User: A tryptophan sits among tyrosines and asparagine-rich loops at this site on a eukaryotic peptide-methionine (S)-S-oxide reductase. How does this 93-residue minibinder meet it?

Target: MGNELSEPTEPLNKIYPDDPIDPDTQRAAFANGCFWGTQKFFEKQFADGLKKSYVGYMGGTHESPTYNKVCNGDTGHAEVLYLEYYPSKVKYEDLCEYFWRMHDPTTLNRQGNDIGTQYRSALFYYNEDQLKIAGKVKDRIQRKINKPIVTTFEKASAFFIGEDYHQKYLENNYGGYCNHRLHW

Starting design: GHHRGERRFTRNEVLFSLDLLFHQLTREANEELGDNEELQREIRREFSRLRDQAERAVIRAAERVSESELERFRRRFAREAREAARRRRARAQ

In silico complex, binder last:
């Protein structure tokens, strides 16, 4: 019977660090302001090096975050870009470099006029190697920036996939940029 | 020329349009409010409440929303949000 062997009746709305993954890919997760801008920049820069790119929420205590609830600023969640990338095509170090390059990492809990902990600069690491690599990249970038980098390094946890319509309409419904640009 | 019927939007397209407007209004209010963190939190909570209100109205509407209905939802939300921000700013002085 197909129903007894079928997938759950609802799509997964969250991804845990221990969930099965395509063995040819690895996870990465970044927060640096409005996640529409983060997704646009990363997809443009890394193209077919990314298998999956989802916007959503991570790092807070609310177990059923929605865009509106997270925008309250009291869930503890950041707006996050979740990636599954091919390490054969893209190095994690390059993802980290681009992450810092594309935003102002010196403003605590804000990115331009996007104010609140949901817009914090944060790097969510999935393992010790990612933490080490991210630390080295941060030190290198800090030498280029006159103000202290305030990016938090947070252990990756459940990624809550953002609403379906946030994934589909970024370039078609977006008249203004979120506050992202290349700083060098 | 052809007379085209009014465009229709899916529920999801309307909800996304409201989220974009919510984001824009929040940035606008933050710019006007300066660095008053408590006032910024109060404004975000009020805008969140107004956005939930608009979402509930959309859910009650037909499966598809006309362009004129969408514009009415957006104008009402924007008006109420800006008024709420003005009232909160005035009390903080």
């Amino acid at each position: 019977m197909g129903n007894e062997l079928s997938e759950p009746t609802e799509p997964l709305n969250k991804i845990y660090p221990d969930d099965p993954i395509d063995p040819d890919t690895q996870r990465a997760a970044f927060a640096n302001g409005c996640f529409w801008g983060t997704q646009k920049f990363f997809e443009k820069q890394f193209a077919d090096g990314l298998k999956k790119s989802y916007v959503g929420y991570m790092g807070g205590t609310h177990e059923s975050p929605t865009y509106n609830k997270v925008c309250n600023g009291d869930t503890g969640h950041a707006e996050v870009l979740y990636l599954e990338y091919y390490p054969s095509k893209v190095k994690y170090e390059d993802l980290c470099e681009y992450f810092w390059r594309m935003h102002d990492p010196t403003t605590l809990n804000r990115q331009g006029n996007d104010i609140g902990t949901q817009y914090r600069s944060a790097l969510f690491y999935y393992n010790e190697d990612q933490l080490k690599i991210a630390g080295k990249v941060k030190d290198r970038i800090q030498r280029k920036i006159n103000k202290p980098i305030v990016t938090t390094f947070e252990k990756a946890s459940a990624f809550f996939i953002g609403e379906d319509y946030h994934q589909k309409y970024l370039e078609n419904n977006y008249g203004g940029y979120c506050n992202h640009r290349l700083h060098w | 020329g052809h007379h085209r019927g009014e465009r229709r939007f899916t529920r999801n397209e309307v909800l996304f349009s409201l989220d974009l407007l919510f984001h824009q209004l929040t940035r606008e209010a933050n710019e006007e409010l300066g660095d008053n963190e408590e006032l910024q939190r109060e404004i975000r909570r009020e805008f969140s409440r107004l956005r939930d209100q608009a979402e509930r109205a959309v859910i009650r509407a037909a499966e598809r929303v006309s362009e004129s209905e969408l514009e009415r939802f957006r104008r009402r939300f924007a008006r109420e949000a800006r008024e709420a921000a003005r009232r909160r700013r005035a009390r903080a002085q």

Expert: That tryptophan is the target's W36, touched by F16, L20 and H23 of the binder's first helix. This helix runs from target Y165 to the loop holding N113, D114 and I115, while the second helix reaches target N68, N72 and I115. All structures and binding outcomes here are computational estimates, and none has been measured.

User: Each trial builds on the best so far, the working design. What does R45E do in the binder's second helix?

Expert: Predicted affinity decreases. R45 only grazes target N72, yet with glutamate the model cannot place the binder reliably. So faint a contact does not explain the result. R45 stays.

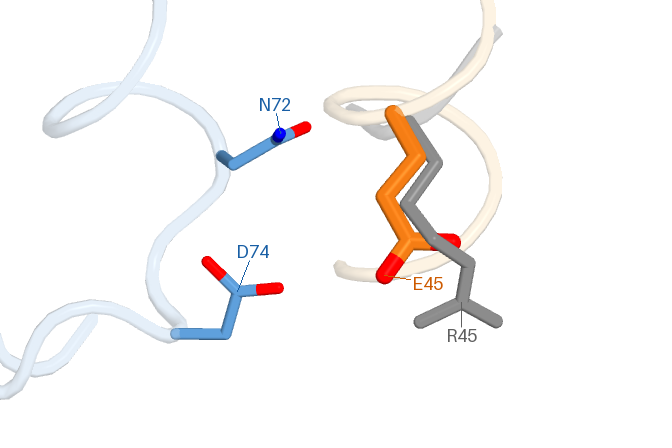
R45E overlaid on the earlier pose near target N72 and D74, with the old side chain gray, the new one orange and target residues blue. Dashes in these pictures mark polar contacts in a single prediction; only those that persist from model to model count as bonds in the text.

User: And N12D, in the first helix?

Expert: It is computed to be favorable and enters the working design. Asparagine and aspartate both rest against target Y165. The replacement adds negative charge with little change in shape, but the contacts reveal no reason for the gain.

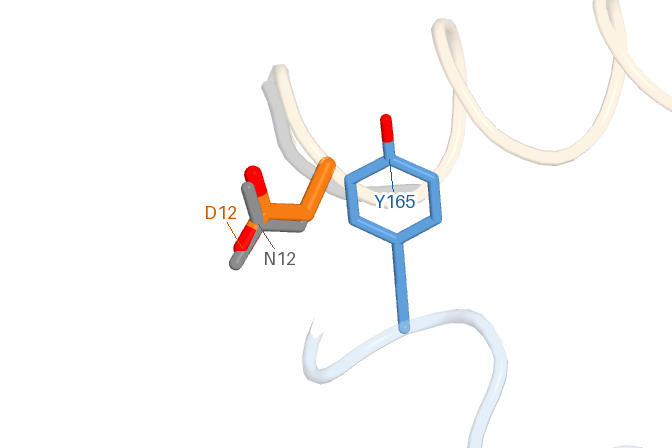
N12D beside target Y165.

User: What about R44K, in the second helix?

Expert: This is a poorer predicted binder, so R44 remains. Arginine lies against target N72 and hydrogen-bonds to its backbone, whereas lysine bonds to the backbone of target I115. Arginine's broad, flat tip may suit this spot better than lysine's compact amine.

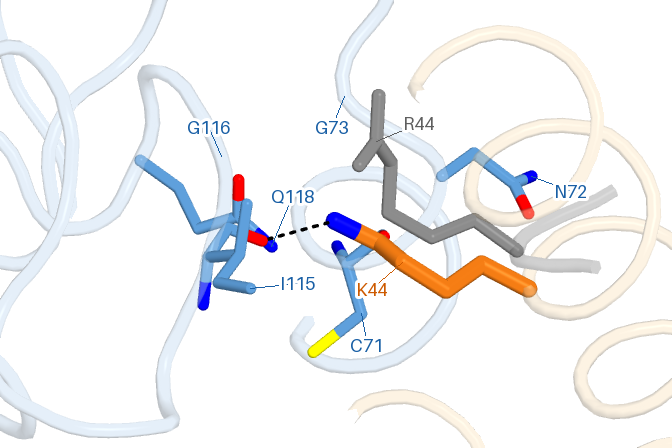
R44K with target C71, N72 and I115.

User: And R44E at the same position?

Expert: Predicted affinity decreases sharply, and the replacement is dropped. Where arginine bonds to the target's N72 backbone, glutamate yields no dependable bound arrangement. Its carboxylate cannot donate a hydrogen bond to a backbone carbonyl, a plausible cause alongside the reversed charge.

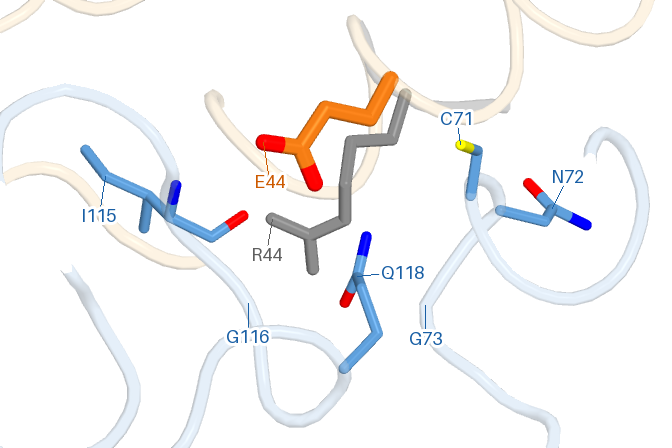
R44E overlaid on the earlier pose near target N72 and I115.

User: How does L15Q fare in the first helix?

Expert: It is predicted to be deleterious, and L15 stays. Glutamine still touches target Y165, but binder F16 loses target W36 while binder L20 gains target Y169. Leucine's nonpolar surface may seat the helix better against the tyrosine ring.

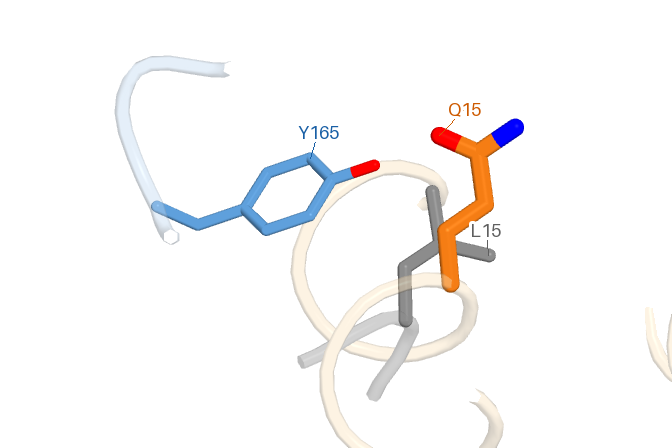
L15Q beside target Y165.

User: What happens with F22R, further along that helix?

Expert: Predicted affinity increases, and R22 is carried forward. Although F22 touches target N68 and C71 in the starting complex, it has no consistent partner in the working design. Arginine hydrogen-bonds to N68 and leans on C71, suggesting that a long hydrogen-bond donor suits this polar patch.

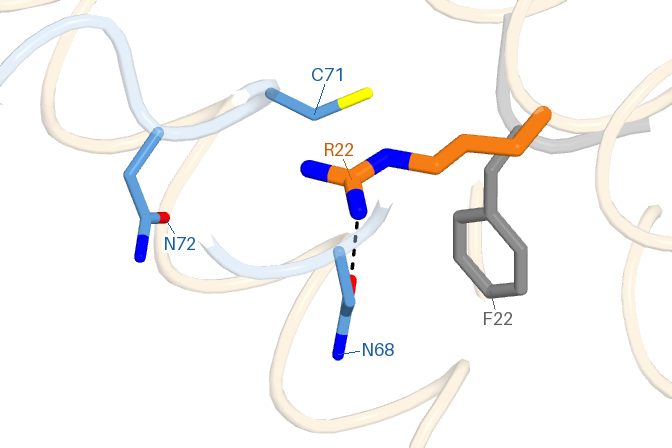
F22R with target N68, C71 and N72.

User: And D52H, in the second helix?

Expert: The variant is less likely to bind, by the model, so D52 remains. Aspartate hydrogen-bonds to target N68, which histidine merely brushes. Losing a good acceptor for the asparagine's amide probably accounts for the cost.

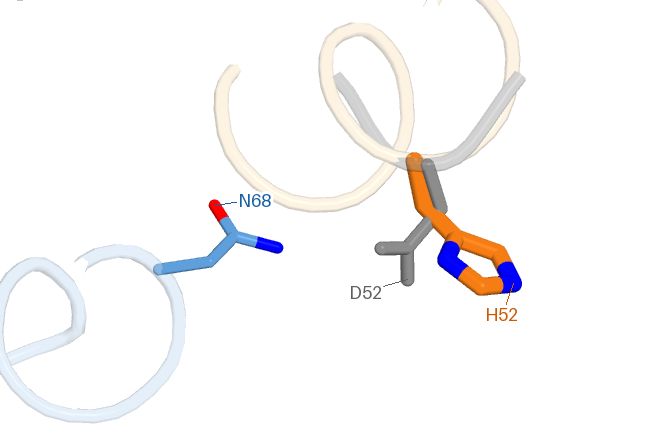
D52H beside target N68.

User: What do L20V and R27Q do together in the first helix?

Expert: They give a better predicted binder, and both join the working design. Valine keeps leucine's contact with target W36 and touches G175 instead of Y174. R27 rests against target N113 and D114; glutamine keeps N113 and hydrogen-bonds to D114 and the Y177 backbone. Those bonds may help, but this trial cannot assign credit to either replacement.

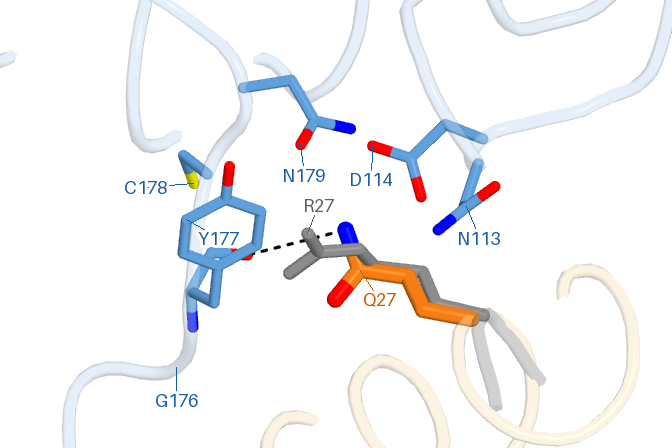
R27Q with target N113, D114 and Y177.

User: What if that position then takes Q27K?

Expert: That is computed to be unfavorable, and Q27 stays. Lysine touches target N113 and Y177 but lacks glutamine's hydrogen bonds, and a new bond from binder E31 to N113 apparently does not compensate. An amide, which both donates and accepts, may fit better between these loops.

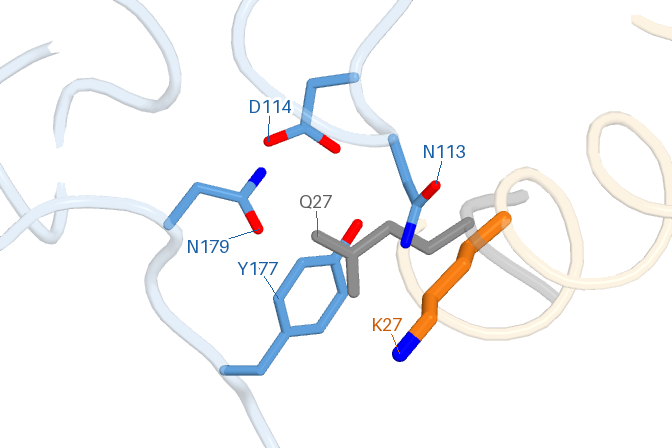
Q27K with target N113, D114 and Y177.

User: And D12V, back in the first helix?

Expert: It is predicted to be strongly deleterious, so D12 is retained. Valine still meets target Y165, but binder L15 loses its contact with that ring. With aspartate also preferred to asparagine, negative charge may matter here; valine's branched shape could also disturb the helix.

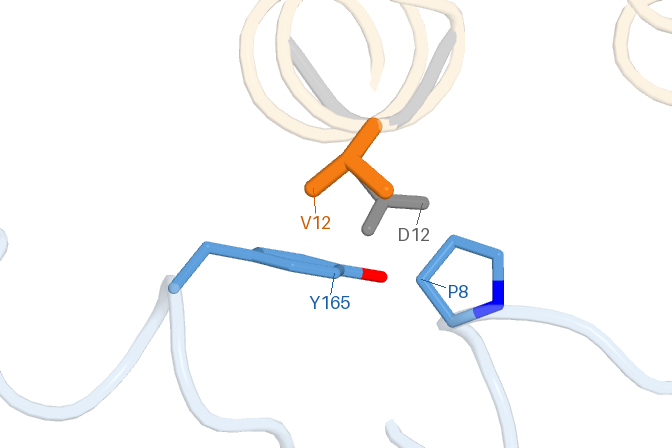
D12V near target P8 and Y165, with the old binder overlaid on the new pose.

User: What does R44Y do in the second helix?

Expert: It makes a far poorer predicted binder and is discarded. In the current working design, R44 hydrogen-bonds to the target's I115 backbone. Tyrosine instead lies against target C71; binder N30 gains packing with target N113, while binder S48 loses its backbone bond to target N68. Lysine, glutamate and tyrosine all fall short, suggesting a need for arginine's reach and multiple donors.

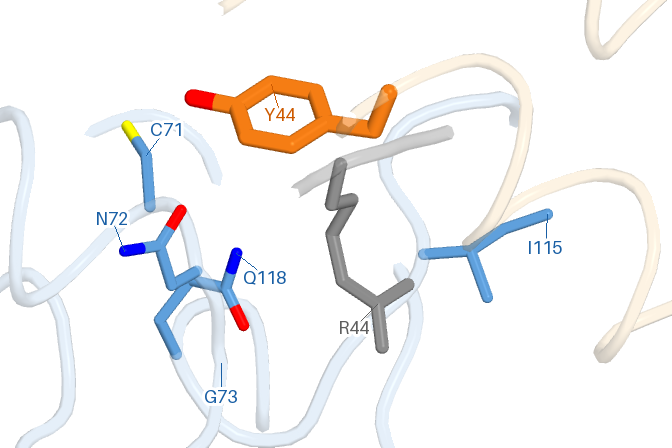
R44Y with target C71, N72 and I115.

User: How about N30E, in the first helix?

Expert: Binding becomes much less likely, by the model, and N30 stays. Asparagine hydrogen-bonds to the target's N113 backbone and nestles against I115, while the glutamate variant has no trustworthy placement. A longer, charged side chain probably cannot reproduce that close fit.

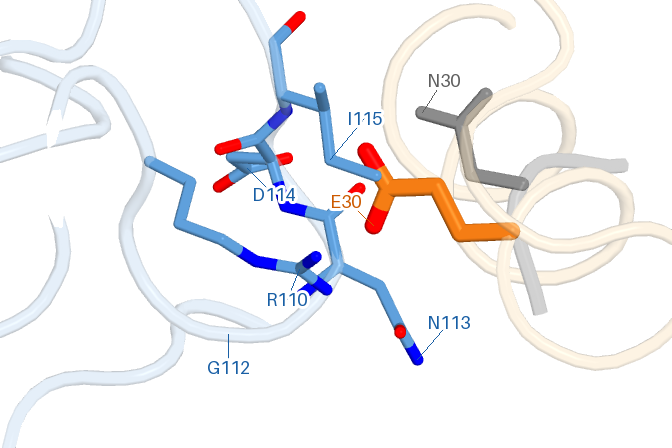
N30E overlaid on the earlier pose near target N113, D114 and I115.

User: And S48D, in the second helix?

Expert: This is computed to be highly unfavorable, so S48 remains. Serine hydrogen-bonds to target N68, including through a backbone bond. Aspartate shifts to target N72, which binder R22 also engages. Farther away, binder L15 loses target Y165, F16 loses W36, and D19 loses its bond to H166. The larger, charged group seems to displace the first helix from its aromatic partners.

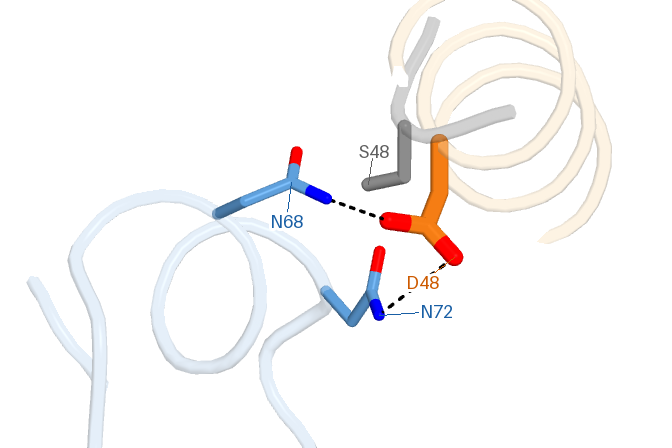
S48D with target N68 and N72.

User: What about Q40R, earlier in that helix?

Expert: It is predicted to be beneficial, and the working design takes R40. Both side chains lie against target I115. Elsewhere, binder E31 gains a hydrogen bond to target N113, and binder D35 loses its salt bridge with target R110. This exchange does not clearly explain the gain.

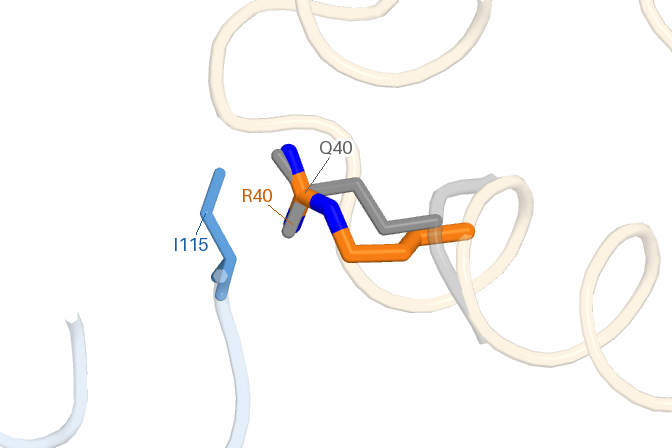
Q40R beside target I115.

User: And R51A, also in the second helix?

Expert: Predicted affinity decreases, so R51 stays. Arginine presses against target N68, which alanine scarcely reaches. The S48 backbone bond and the D52 bond from the binder to N68 also vanish, although binder Q27 gains packing with target D114. R51 may therefore help hold its neighbors in position.

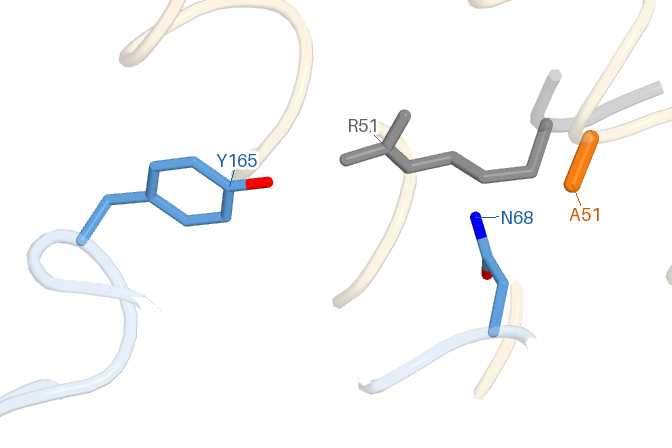
R51A with target N68 and Y165.

User: How does E31V fare in the first helix?

Expert: It is predicted to be neutral, and the working design keeps E31. Glutamate's hydrogen bond to target N113 gives way to a glancing touch, which suggests that this bond contributes little.

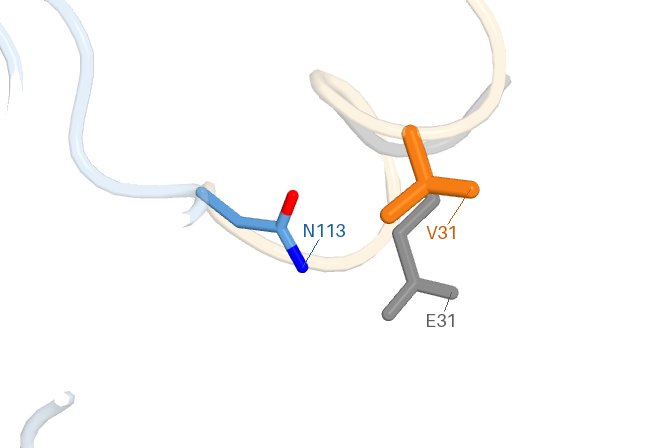
E31V beside target N113.

User: And L15F with F16L, in the same helix?

Expert: Predicted affinity is about unchanged, and neither is adopted. Binder position 15 still meets target Y165. L16 keeps target Y165, H166 and Y169 but lacks phenylalanine's contact with W36. The replacements might each be tolerated or might offset one another.

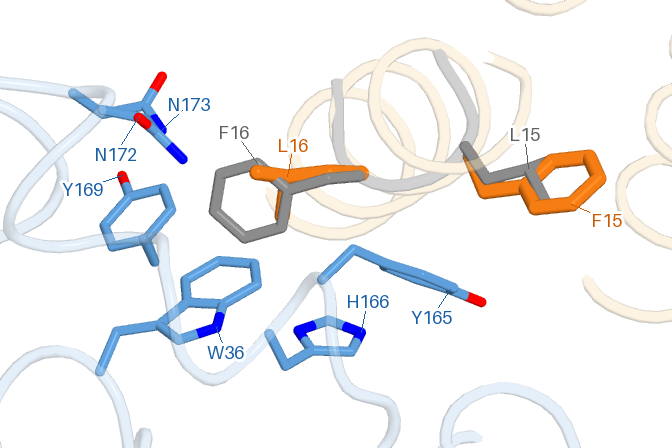
L15F and F16L with target W36, Y165, H166 and Y169.

User: Which design comes out best overall?

Expert: The one carrying N12D, L20V, F22R, R27Q and Q40R is a far better predicted binder than the start, with a confidently modelled interface.

Its sequence is: GHHRGERRFTRDEVLFSLDVLRHQLTQEANEELGDNEELRREIRREFSRLRDQAERAVIRAAERVSESELERFRRRFAREAREAARRRRARAQ

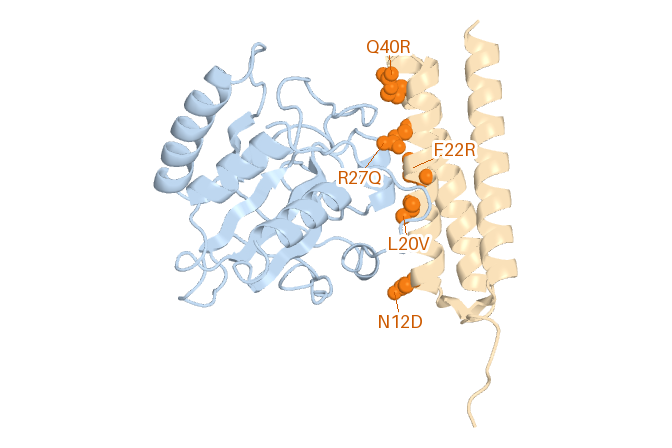
The whole final complex, with the target pale blue, the binder pale orange and side chains that differ from the start as orange spheres.

User: What does this target want from a binder?

Expert: The predictions favor hydrophobic side chains at binder positions 15, 16 and 20 against the target's aromatic patch of W36, Y165 and Y169, with aspartate at 12 alongside. Binder D19 and H23 hydrogen-bond to target H166 and D114, though no trial tests them.

Along the target's N113 to I115 loop, the model favors amides at binder 27 and 30 and arginines at 40 and 44, with Q27 and V20 adopted as a pair. Around target N68, it favors binder R22, a small serine at 48, the long R51 and an acceptor at D52. Position 31 appears more forgiving.

The predictions weigh most heavily against valine at 12, tyrosine at 44, and acidic replacements at 30, 44 and 48. They also disfavor glutamine at 15, lysine at 27 or 44, glutamate at 45, alanine at 51 and histidine at 52.